# What does an acidic, greasy protein surface ask of a binder?

How do you hold a surface that is oily in one place and negatively charged in the next? That is the problem here. The target, a bacterial nucleotidyltransferase family protein, offers valine, methionine, leucine and aromatic side chains, with aspartates and glutamates set among them. Greasy binder residues should suit the first group and positive ones the second, but each must land in the right place. Everything below, structures and outcomes alike, is computed; no assay has tested any of it.

The target's sequence: MNSISLSQEAINELINGLLLIMKNNLAAIVLYGSVARGTDSAESDVDVAVLLKQSLSSEQEDGLSELMVNLNLKYGRVFSIVDIEEKMYEQWKEVVPFYKNLSKEGNKLWTAA

The starting binder, a 79-residue minibinder and our first current lead: MSAEERIRRIAFQIFRAFHRELGRKGPPSRLRRIALRILEAVAEALGDEDELDVSARLEFENLWDEEVEADLSFRIVLQ

Co-folded model of the target and the binder:
Amino acid sequence: MNSISLSQEAINELINGLLLIMKNNLAAIVLYGSVARGTDSAESDVDVAVLLKQSLSSEQEDGLSELMVNLNLKYGRVFSIVDIEEKMYEQWKEVVPFYKNLSKEGNKLWTAA
Amino acid sequence: MSAEERIRRIAFQIFRAFHRELGRKGPPSRLRRIALRILEAVAEALGDEDELDVSARLEFENLWDEEVEADLSFRIVLQ
Repeated sequence: MNSISLSQEAINELINGLLLIMKNNLAAIVLYGSVARGTDSAESDVDVAVLLKQSLSSEQEDGLSELMVNLNLKYGRVFSIVDIEEKMYEQWKEVVPFYKNLSKEGNKLWTAA
Repeated sequence: MSAEERIRRIAFQIFRAFHRELGRKGPPSRLRRIALRILEAVAEALGDEDELDVSARLEFENLWDEEVEADLSFRIVLQ
């Protein structure tokens, strides 16, 4: 029940929620970890990186917290969303282990035109 | 306020505290699992009360794969 329905419906809700919250600040939404590799189970974390053009405002920070609560409670899975400034990611993606791994295995769910 | 709404409001305040204080310091999945364990503990400790001070010393790996400790303090307020 949860893994197939969760993949389509939950991902759409995630993308739409982030677009509403972040507006012009959103540069990309990237799925990573076992779900991105295709090695996940129904109990696997849903690992998401949100690339931003600038730091979150207080309003965006609250919106992100609310979205994460809603997704975790509604779908019964651990959604792990990290926000990253795009230029820090681009500057350090060959050095910082976390960014390096993100660049290697990340699947872009959405990107700004 | 329903039991579901109480849990939702507690969770929001915990997740906001984690994001504000710790969001760029470690892998997000590790921090979220810690946040969910804290939610369970806070819900039990709070009972029917409307306020609770929370303090925790957290251990996790940062973005550089280094073991770090961080202190987290915040207050739950339901009204």

The binder meets the target mainly through two helices, the loop between them, and a second loop near residue 63. We try each candidate against the current lead.

## 1. Phe12→Gln with Phe15→Tyr

Good or bad for predicted binding: Phe12→Gln together with Phe15→Tyr? Both sit on the binder's first helix. Phe12 packs against the target's Asp62, Ser65 and Glu66; Phe15 packs against its Met68 and Val69.

Bad, by the prediction, and the lead stays as it was. The model cannot settle on a placement for the variant, so there are no new contacts to trust. Both changes add polarity where greasy rings had packed, which may be the trouble, though we cannot say which matters more.

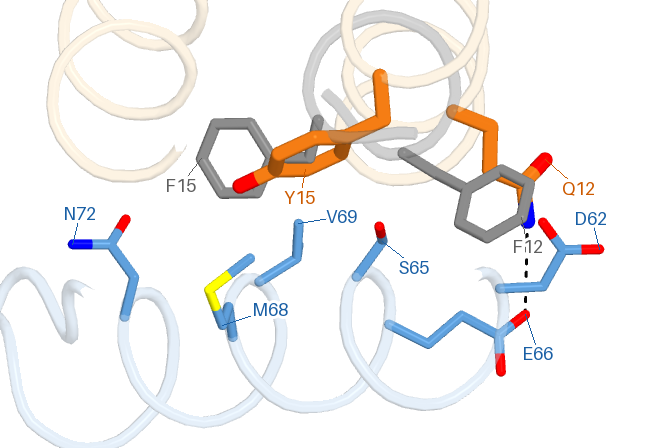
Phe15→Tyr and Phe12→Gln in close-up, old side chains gray, new ones orange, and the target's Asp62, Ser65, Glu66, Met68, Val69 and Asn72 blue. Each close-up shows one of several predicted models, with close polar atoms joined by dashes; the text follows the consensus of the predictions, so the two can differ.

## 2. Arg32→Gln, Arg33→Met and Leu63→Glu

Assess whether this triple variant is likely to gain or lose affinity for the target. On helix 2, Arg32 packs on the target's Met68 and Ser80, and Arg33 forms a salt bridge with Asp45. In the loop, Leu63 packs on Phe98 and pairs with it backbone to backbone.

It is predicted to lose affinity, so none of the three is kept. The binding pose is too uncertain to read. One plausible cost is charge: two positives go and a negative arrives, facing a target rich in acids.

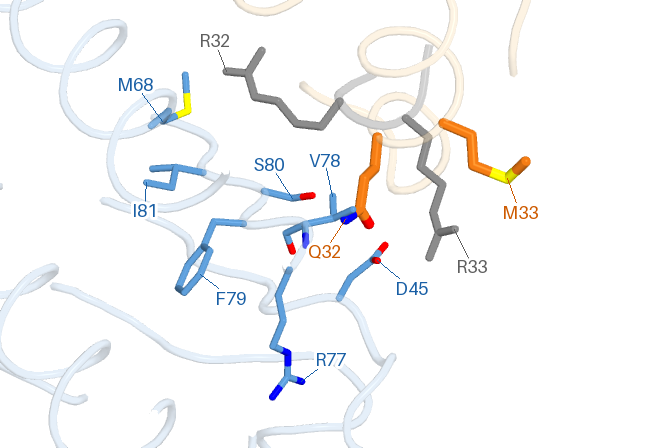
Arg32→Gln and Arg33→Met, laid onto the earlier design's pose, near the target's Asp45, Met68, Arg77, Val78, Phe79, Ser80 and Ile81.

## 3. Pro28→Tyr, Ser29→Thr and Trp64→Phe

Comment on whether these changes together favour or disfavour binding. Pro28 packs on the target's Val82 and Phe98, Ser29 hydrogen-bonds to Ser80 through its own backbone, and Trp64 packs on Val95, Val96 and Pro97.

They disfavour it, the model predicts, and the current lead is unchanged. No dependable pose emerges. All three replacements are fairly conservative in polarity, so chemistry alone does not explain the result, and the culprit stays unidentified.

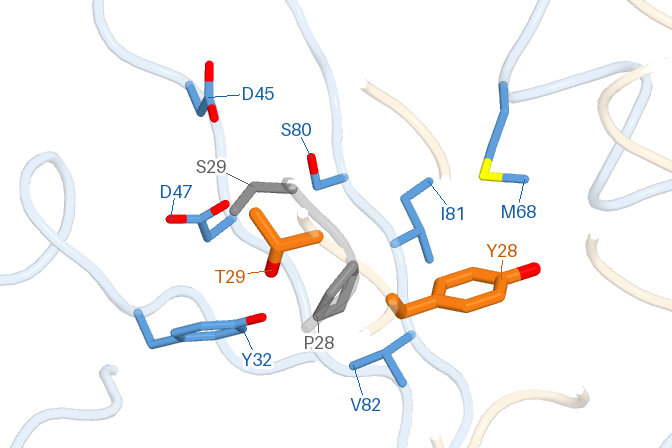
Pro28→Tyr and Ser29→Thr, laid onto the earlier design's pose, with the target's Tyr32, Asp45, Asp47, Met68, Ser80, Ile81, Val82 and Asp83.

## 4. Phe15→Asn, Arg24→Asp and Arg32→Ile

Would this variant be a stronger or a weaker candidate for binding the target? Phe15 packs on the target's Met68 and Val69. Arg24, in the loop between the helices, forms a salt bridge with Asp83. Arg32 packs on Met68 and Ser80.

Weaker, by the prediction; we keep the lead we had. The new side chains have no reliable placement. Arg24→Asp would set a negative charge where a positive one had met the target's aspartate, a likely contributor, but the other two changes cannot be excused.

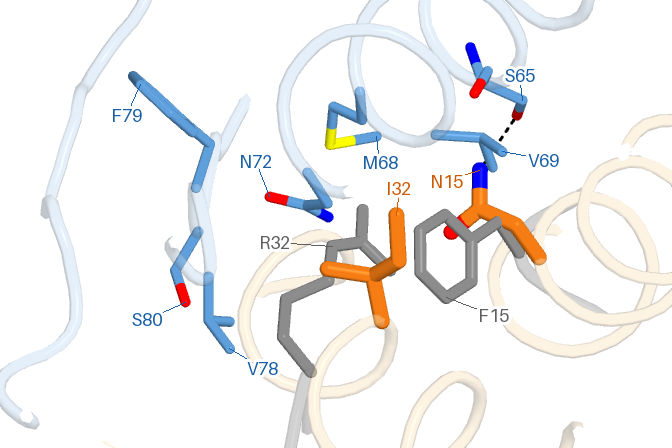
Arg32→Ile and Phe15→Asn near the target's Ser65, Met68, Val69, Asn72, Val78, Phe79 and Ser80.

## 5. Phe12→Tyr, Pro28→Lys and Leu63→Ile

How do Phe12→Tyr, Pro28→Lys and Leu63→Ile affect how well the binder recognises the target? Phe12 lies against the target's Asp62, Ser65 and Glu66, Pro28 against Val82 and Phe98, and Leu63 against Phe98, with a backbone pairing there too.

Recognition is predicted to suffer, and the three changes are dropped. Again the model commits to no pose. Lysine brings charge to a spot where proline had touched greasy side chains, which may hurt; the blame still cannot be divided.

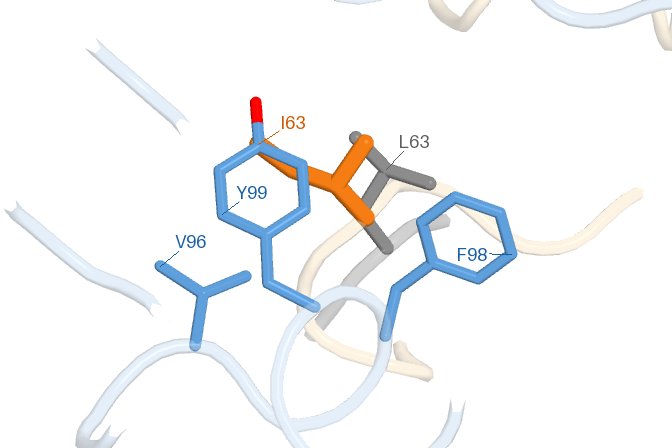
Leu63→Ile in close-up, with the target's Val96, Phe98 and Tyr99.

## 6. Arg8→Ala with Arg33→Trp

Is predicted binding better after Arg8→Ala and Arg33→Trp, or not? Arg8, on helix 1, packs on the target's Val69 and Leu73 and hydrogen-bonds to Asn70. Arg33 holds its salt bridge with Asp45.

Not; it is predicted to be worse, and both arginines remain in the lead. The variant's contacts cannot be read with confidence. Both changes remove a positive charge, and Trp33 could not replace the salt bridge to Asp45, so lost charge is a reasonable suspicion.

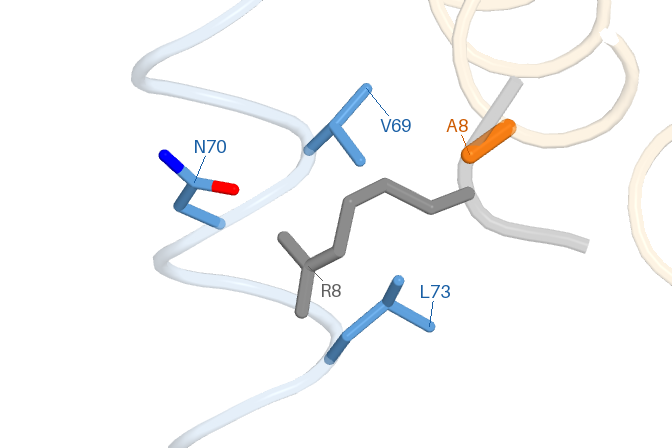
Arg8→Ala, laid onto the earlier design's pose, with the target's Val69, Asn70 and Leu73.

## 7. Arg8→Gln with Arg24→Gln

Good or bad for predicted binding: Arg8→Gln plus Arg24→Gln? Arg8 touches the target's Val69, Leu73 and Asn70, and Arg24 pairs with Asp83.

Bad, according to the model, so the lead carries on unaltered. No trustworthy pose is found. Glutamine is polar but uncharged, so it cannot form the salt bridge Arg24 made with Asp83. That may matter, though Arg8 changed at the same time.

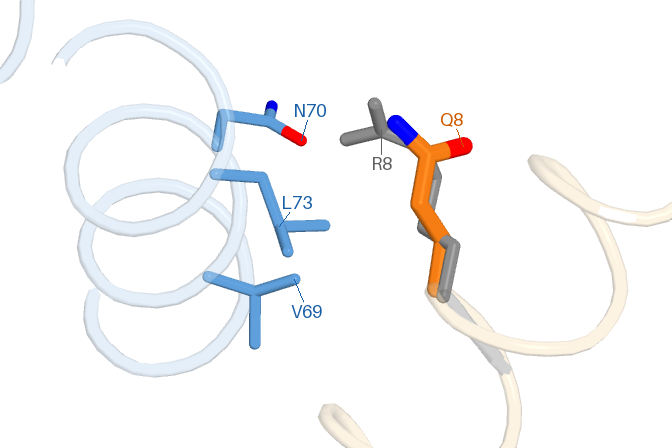
Arg8→Gln in close-up, with the target's Val69, Asn70 and Leu73.

## 8. Gly23→Ile, Ser29→Lys and Asp65→Asn

Assess whether this variant is likely to gain or lose affinity. Gly23 has no steady contact with the target. Ser29 uses its backbone to hydrogen-bond to the target's Ser80, and Asp65 packs on Pro97.

A loss of affinity is predicted, and the lead is retained. The model is unsure where the variant sits. With no readable contacts and three scattered changes, we have no good explanation, and should say so.

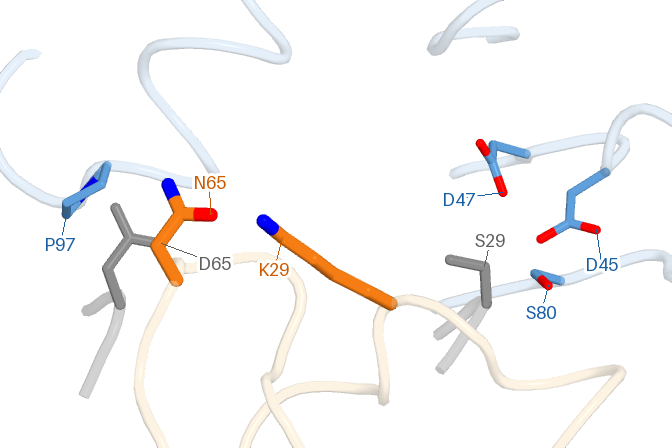
Ser29→Lys and Asp65→Asn, laid onto the earlier design's pose, with the target's Asp45, Asp47, Ser80 and Pro97.

## 9. Pro27→Met with Arg32→Ala

Comment on whether Pro27→Met and Arg32→Ala favour or disfavour binding. Pro27, in the loop, has no steady contact with the target; Arg32 packs on Met68 and Ser80.

They favour it, and by a large predicted margin: this pair becomes the current lead. Met27 makes slight contact with the target's Tyr32 and Val82, and Ala32 keeps Ser80. Phe15 gains Asn72, while Arg33 gains Val78 and a hydrogen bond to Glu43's backbone. Against that, Arg8 loses Leu73, and Pro28 loses Val82 and Phe98. Such a mixed exchange does not readily explain so large a gain.

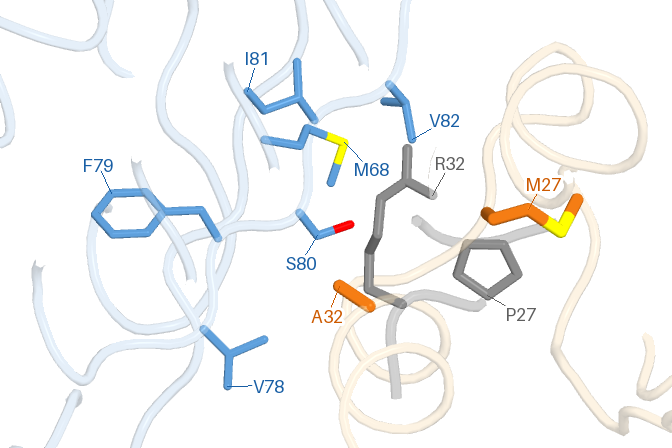
Arg32→Ala and Pro27→Met near the target's Met68, Val78, Phe79, Ser80, Ile81 and Val82.

## 10. Arg8→His, Leu63→Pro and Leu72→Val

Would this triple variant be a stronger or a weaker candidate? In the current lead, Arg8 forms a salt bridge with the target's Glu66, packs on Val69 and hydrogen-bonds to Asn70. Leu63 packs on Phe98 and Tyr99 and pairs with Phe98 through the backbone. Leu72 touches nothing on the target steadily.

Stronger, the model predicts, and all three changes are carried forward. His8 packs on Val69 and Leu73, Pro63 keeps Phe98, and Val72 still makes no steady contact. The backbones of Lys25 and Gly26 now hydrogen-bond to Asp83, and Met27 reaches Met68. Phe15 loses Asn72, His19 its hydrogen bond to Asp83, and Ala32 its packing on Ser80. The new loop bonds may help, but no single change earns the credit.

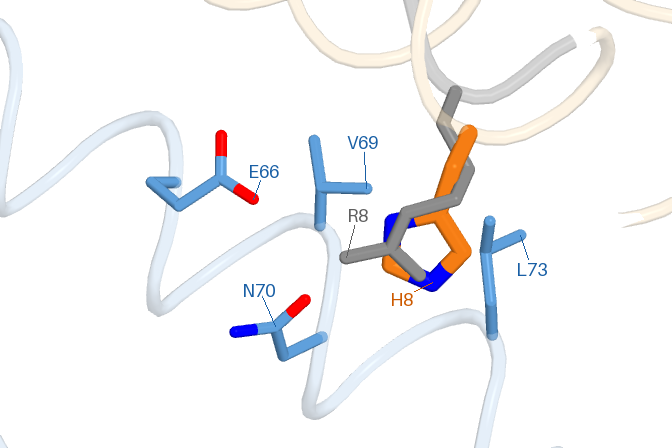
Arg8→His in close-up, with the target's Glu66, Val69, Asn70 and Leu73.

## 11. Ala32→Val

What does Ala32→Val, alone, do to how well the binder recognises the target? Ala32 now only grazes the target's Met68, Val78 and Phe79.

Recognition is predicted to improve, and Val32 joins the current lead. It packs on Val78 and Ser80. The likely reason is size: valine offers more nonpolar surface than alanine. Because nothing else changed, the gain belongs to this position.

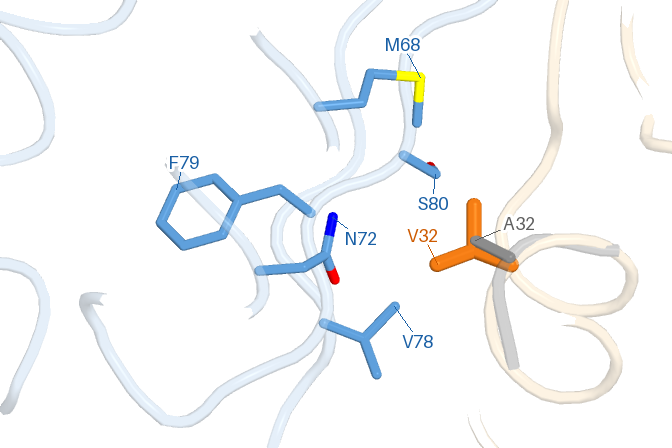
Ala32→Val in close-up, with the target's Met68, Asn72, Val78, Phe79 and Ser80.

## 12. His19→Arg with Trp64→Phe

Is predicted binding better after His19→Arg and Trp64→Phe, or not? His19 packs on the target's Glu61. Trp64 packs on Val82, Ile84, Phe98 and Tyr99, and hydrogen-bonds to Tyr99.

Not better; it is predicted to be about the same, so the lead keeps His19 and Trp64. Arg19 forms salt bridges with Glu61 and Asp83. Phe64 packs on Val96, Phe98 and Tyr99 but gives up the hydrogen bond. Perhaps the added charge pairing offsets what the smaller ring loses.

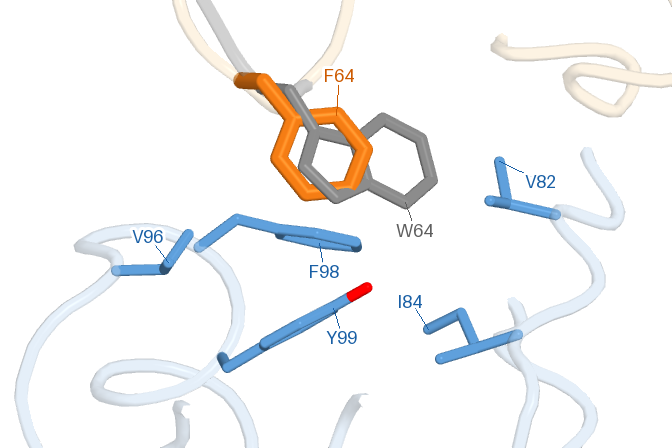
Trp64→Phe in close-up, with the target's Val82, Ile84, Val96, Phe98 and Tyr99.

## 13. Glu59→Arg

Good or bad for predicted binding: Glu59→Arg? This residue, on the binder's first strand, has no steady contact with the target.

Neither, by the prediction, and the change is not adopted. Arg59 touches nothing steadily either, which probably explains the flat result. His19 does gain packing on the target's Leu64 and a hydrogen bond to Ser65, without visible benefit.

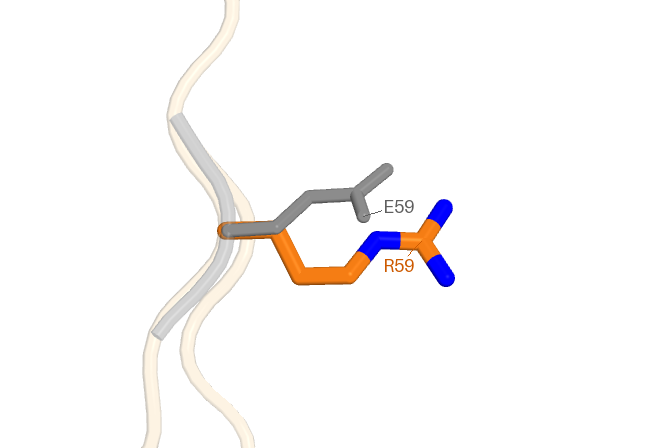
Glu59→Arg in close-up, where no target residue is close enough to be drawn.

## 14. Gly26→Tyr with Trp64→Val

Assess whether this pair is likely to gain or lose affinity. Gly26 hydrogen-bonds to the target's Asp83 through its backbone. Trp64 packs on Val82, Ile84, Phe98 and Tyr99, with its hydrogen bond to Tyr99.

A large loss is predicted, and the lead stands. Tyr26 only brushes Val82, Val64 makes faint contact with Val96 and Phe98, and Met27 loses its backbone pairing with Ile81. Valine is much smaller than tryptophan and has no ring, a likely part of the loss, but Gly26 changed too.

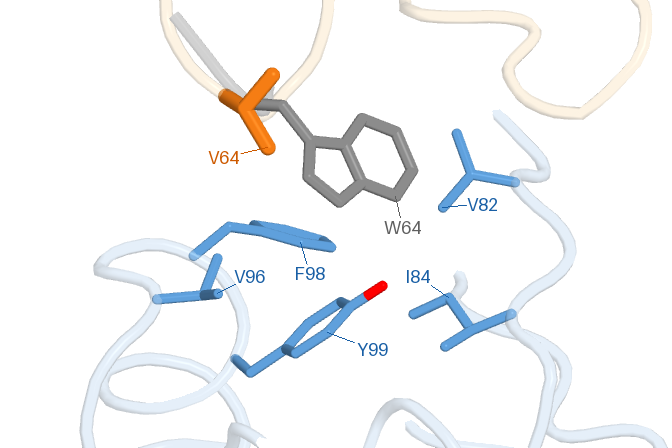
Trp64→Val in close-up, with the target's Val82, Ile84, Val96, Phe98 and Tyr99.

## 15. Phe12→Arg

Comment on whether Phe12→Arg favours or disfavours binding. Phe12 packs on the target's Asp62, Ser65 and Glu66. With two acids nearby, might a positive charge do well?

It disfavours binding strongly, the model predicts, and Phe12 stays. The variant finds no firm pose. This time the change stands alone, so the loss is its own: nearby acids do not make up for losing the greasy ring, it seems.

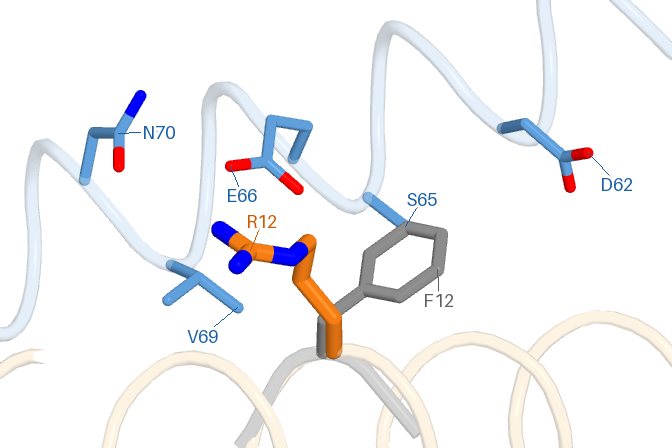
Phe12→Arg, laid onto the earlier design's pose, with the target's Asp62, Ser65, Glu66, Val69 and Asn70.

## 16. His19→Asn

Would His19→Asn make a stronger or a weaker candidate? His19 packs on the target's Glu61.

Neither; the two are predicted to be about equivalent, and His19 remains. Asn19 has only light contact with Glu61 and Ser65. The original contact was modest, so perhaps there was little to lose.

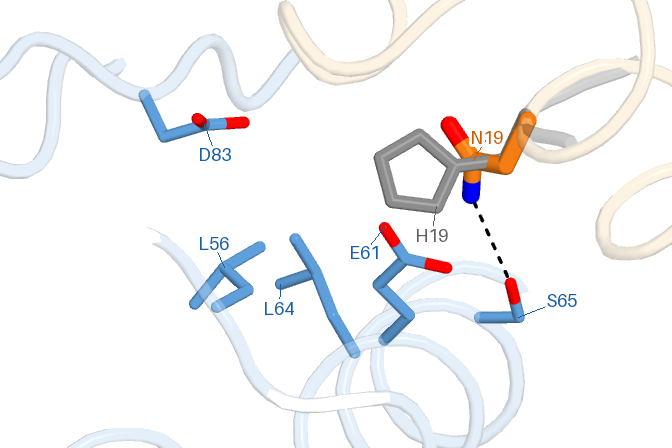
His19→Asn in close-up, with the target's Leu56, Glu61, Leu64, Ser65 and Asp83.

## 17. His19→Ile, Arg20→Ala and Trp64→Arg

How do these three changes affect how well the binder recognises the target? His19 packs on the target's Glu61, Arg20 forms a salt bridge with Asp62, and Trp64 packs on Val82, Ile84, Phe98 and Tyr99 and hydrogen-bonds to Tyr99.

Recognition is predicted to suffer badly, and all three are refused. The model offers no pose worth reading. Arg64 would put a charge among mostly greasy neighbours, a plausible cause, though losing Arg20's salt bridge may count as well.

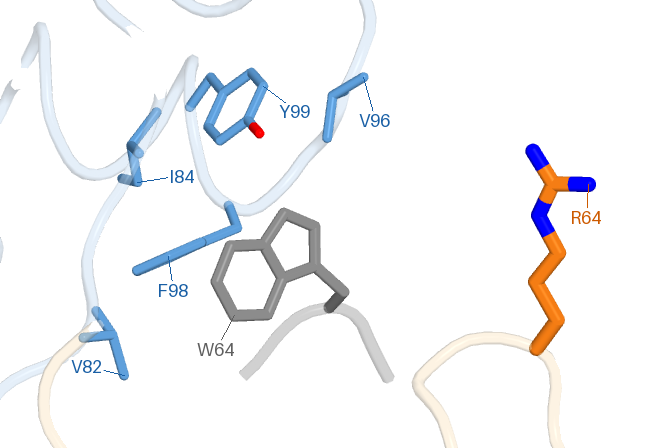
Trp64→Arg, laid onto the earlier design's pose, with the target's Val82, Ile84, Val96, Phe98 and Tyr99.

## 18. Ser29→Lys with Val32→Thr

Is predicted binding better after Ser29→Lys and Val32→Thr, or not? Ser29 packs on and hydrogen-bonds to the target's Asp45; Val32 packs on Val78 and Ser80.

Not; it is predicted to be far worse, and the lead is untouched. Lys29 still packs on Asp45 and its backbone hydrogen-bonds to Ser80, while Thr32 keeps only Val78. Threonine's added polarity may suit this spot poorly, but the contacts hardly account for so large a drop.

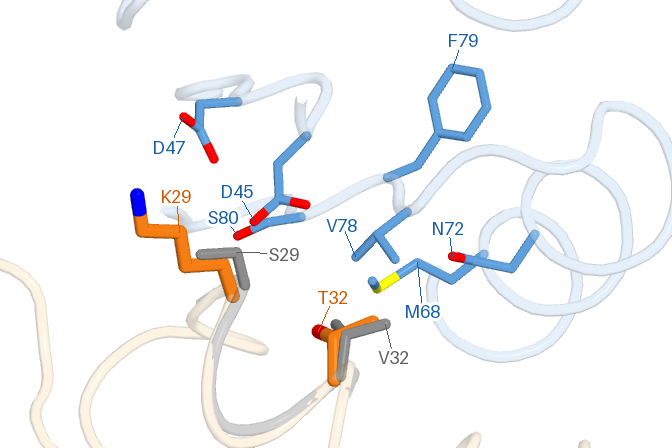
Ser29→Lys and Val32→Thr near the target's Asp45, Asp47, Met68, Asn72, Val78, Phe79 and Ser80.

## 19. His8→Arg, His19→Arg and Trp64→Phe

Good or bad for predicted binding: His8→Arg, His19→Arg and Trp64→Phe together? His8 packs on the target's Leu73, His19 on Glu61, and Trp64 on Val82, Ile84, Phe98 and Tyr99, with a hydrogen bond to Tyr99.

Neither good nor bad, the model suggests, and the lead is kept. Arg8 still packs on Leu73, Arg19 forms salt bridges with Glu61 and Asp83, and Phe64 packs on Val96, Phe98 and Tyr99. As before, gained charge pairing may balance the lost tryptophan contacts.

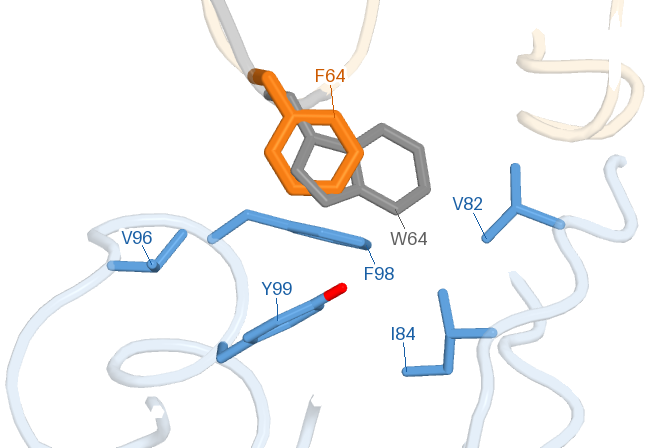
Trp64→Phe in close-up, with the target's Val82, Ile84, Val96, Phe98 and Tyr99.

## What does this target want?

The overall best is the design completed by Ala32→Val. It differs from the start by Arg8→His, Pro27→Met, Arg32→Val, Leu63→Pro and Leu72→Val, and is predicted to bind far better.

The final binder: MSAEERIHRIAFQIFRAFHRELGRKGMPSRLVRIALRILEAVAEALGDEDELDVSARLEFENPWDEEVEADVSFRIVLQ

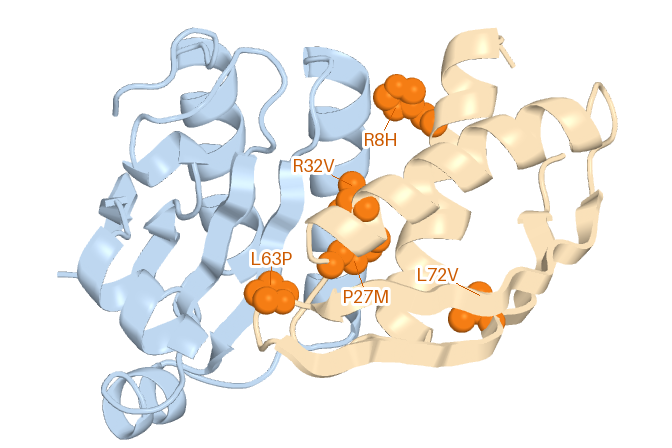
The whole final complex, target pale blue and binder pale orange, with the side chains that differ from the start shown as orange spheres.

So what do the predictions favor? On helix 1, a greasy aromatic at Phe12: arginine alone there is strongly disfavoured. Phe15 packs on Met68 and Val69, and both candidates that changed it fared worse, though always in company. Position 8 seems to accept histidine or arginine, while position 19 tolerates asparagine and, alongside Trp64→Phe, arginine.

On helix 2, position 32 favors a compact nonpolar residue, with valine better than alanine. Arg33 is best kept for its salt bridge with Asp45, and Ser29 is best left alone; their replacements failed only in combinations, so that advice is tentative. The same caution covers Arg20, which pairs with Asp62.

In the loops, Met27 and Pro63 belong to successful combinations, and the backbones of Lys25, Gly26 and Met27 bond to Asp83 and Ile81. Position 64 favors a large aromatic: tryptophan serves, phenylalanine can match it beside His19→Arg, and the combinations carrying valine or arginine did far worse.

What should be avoided? Placing charge where a greasy ring already packs, even with acids close by, and giving up positive residues that already pair with the target's acids. Changes far from the surface, like Glu59→Arg, promise little.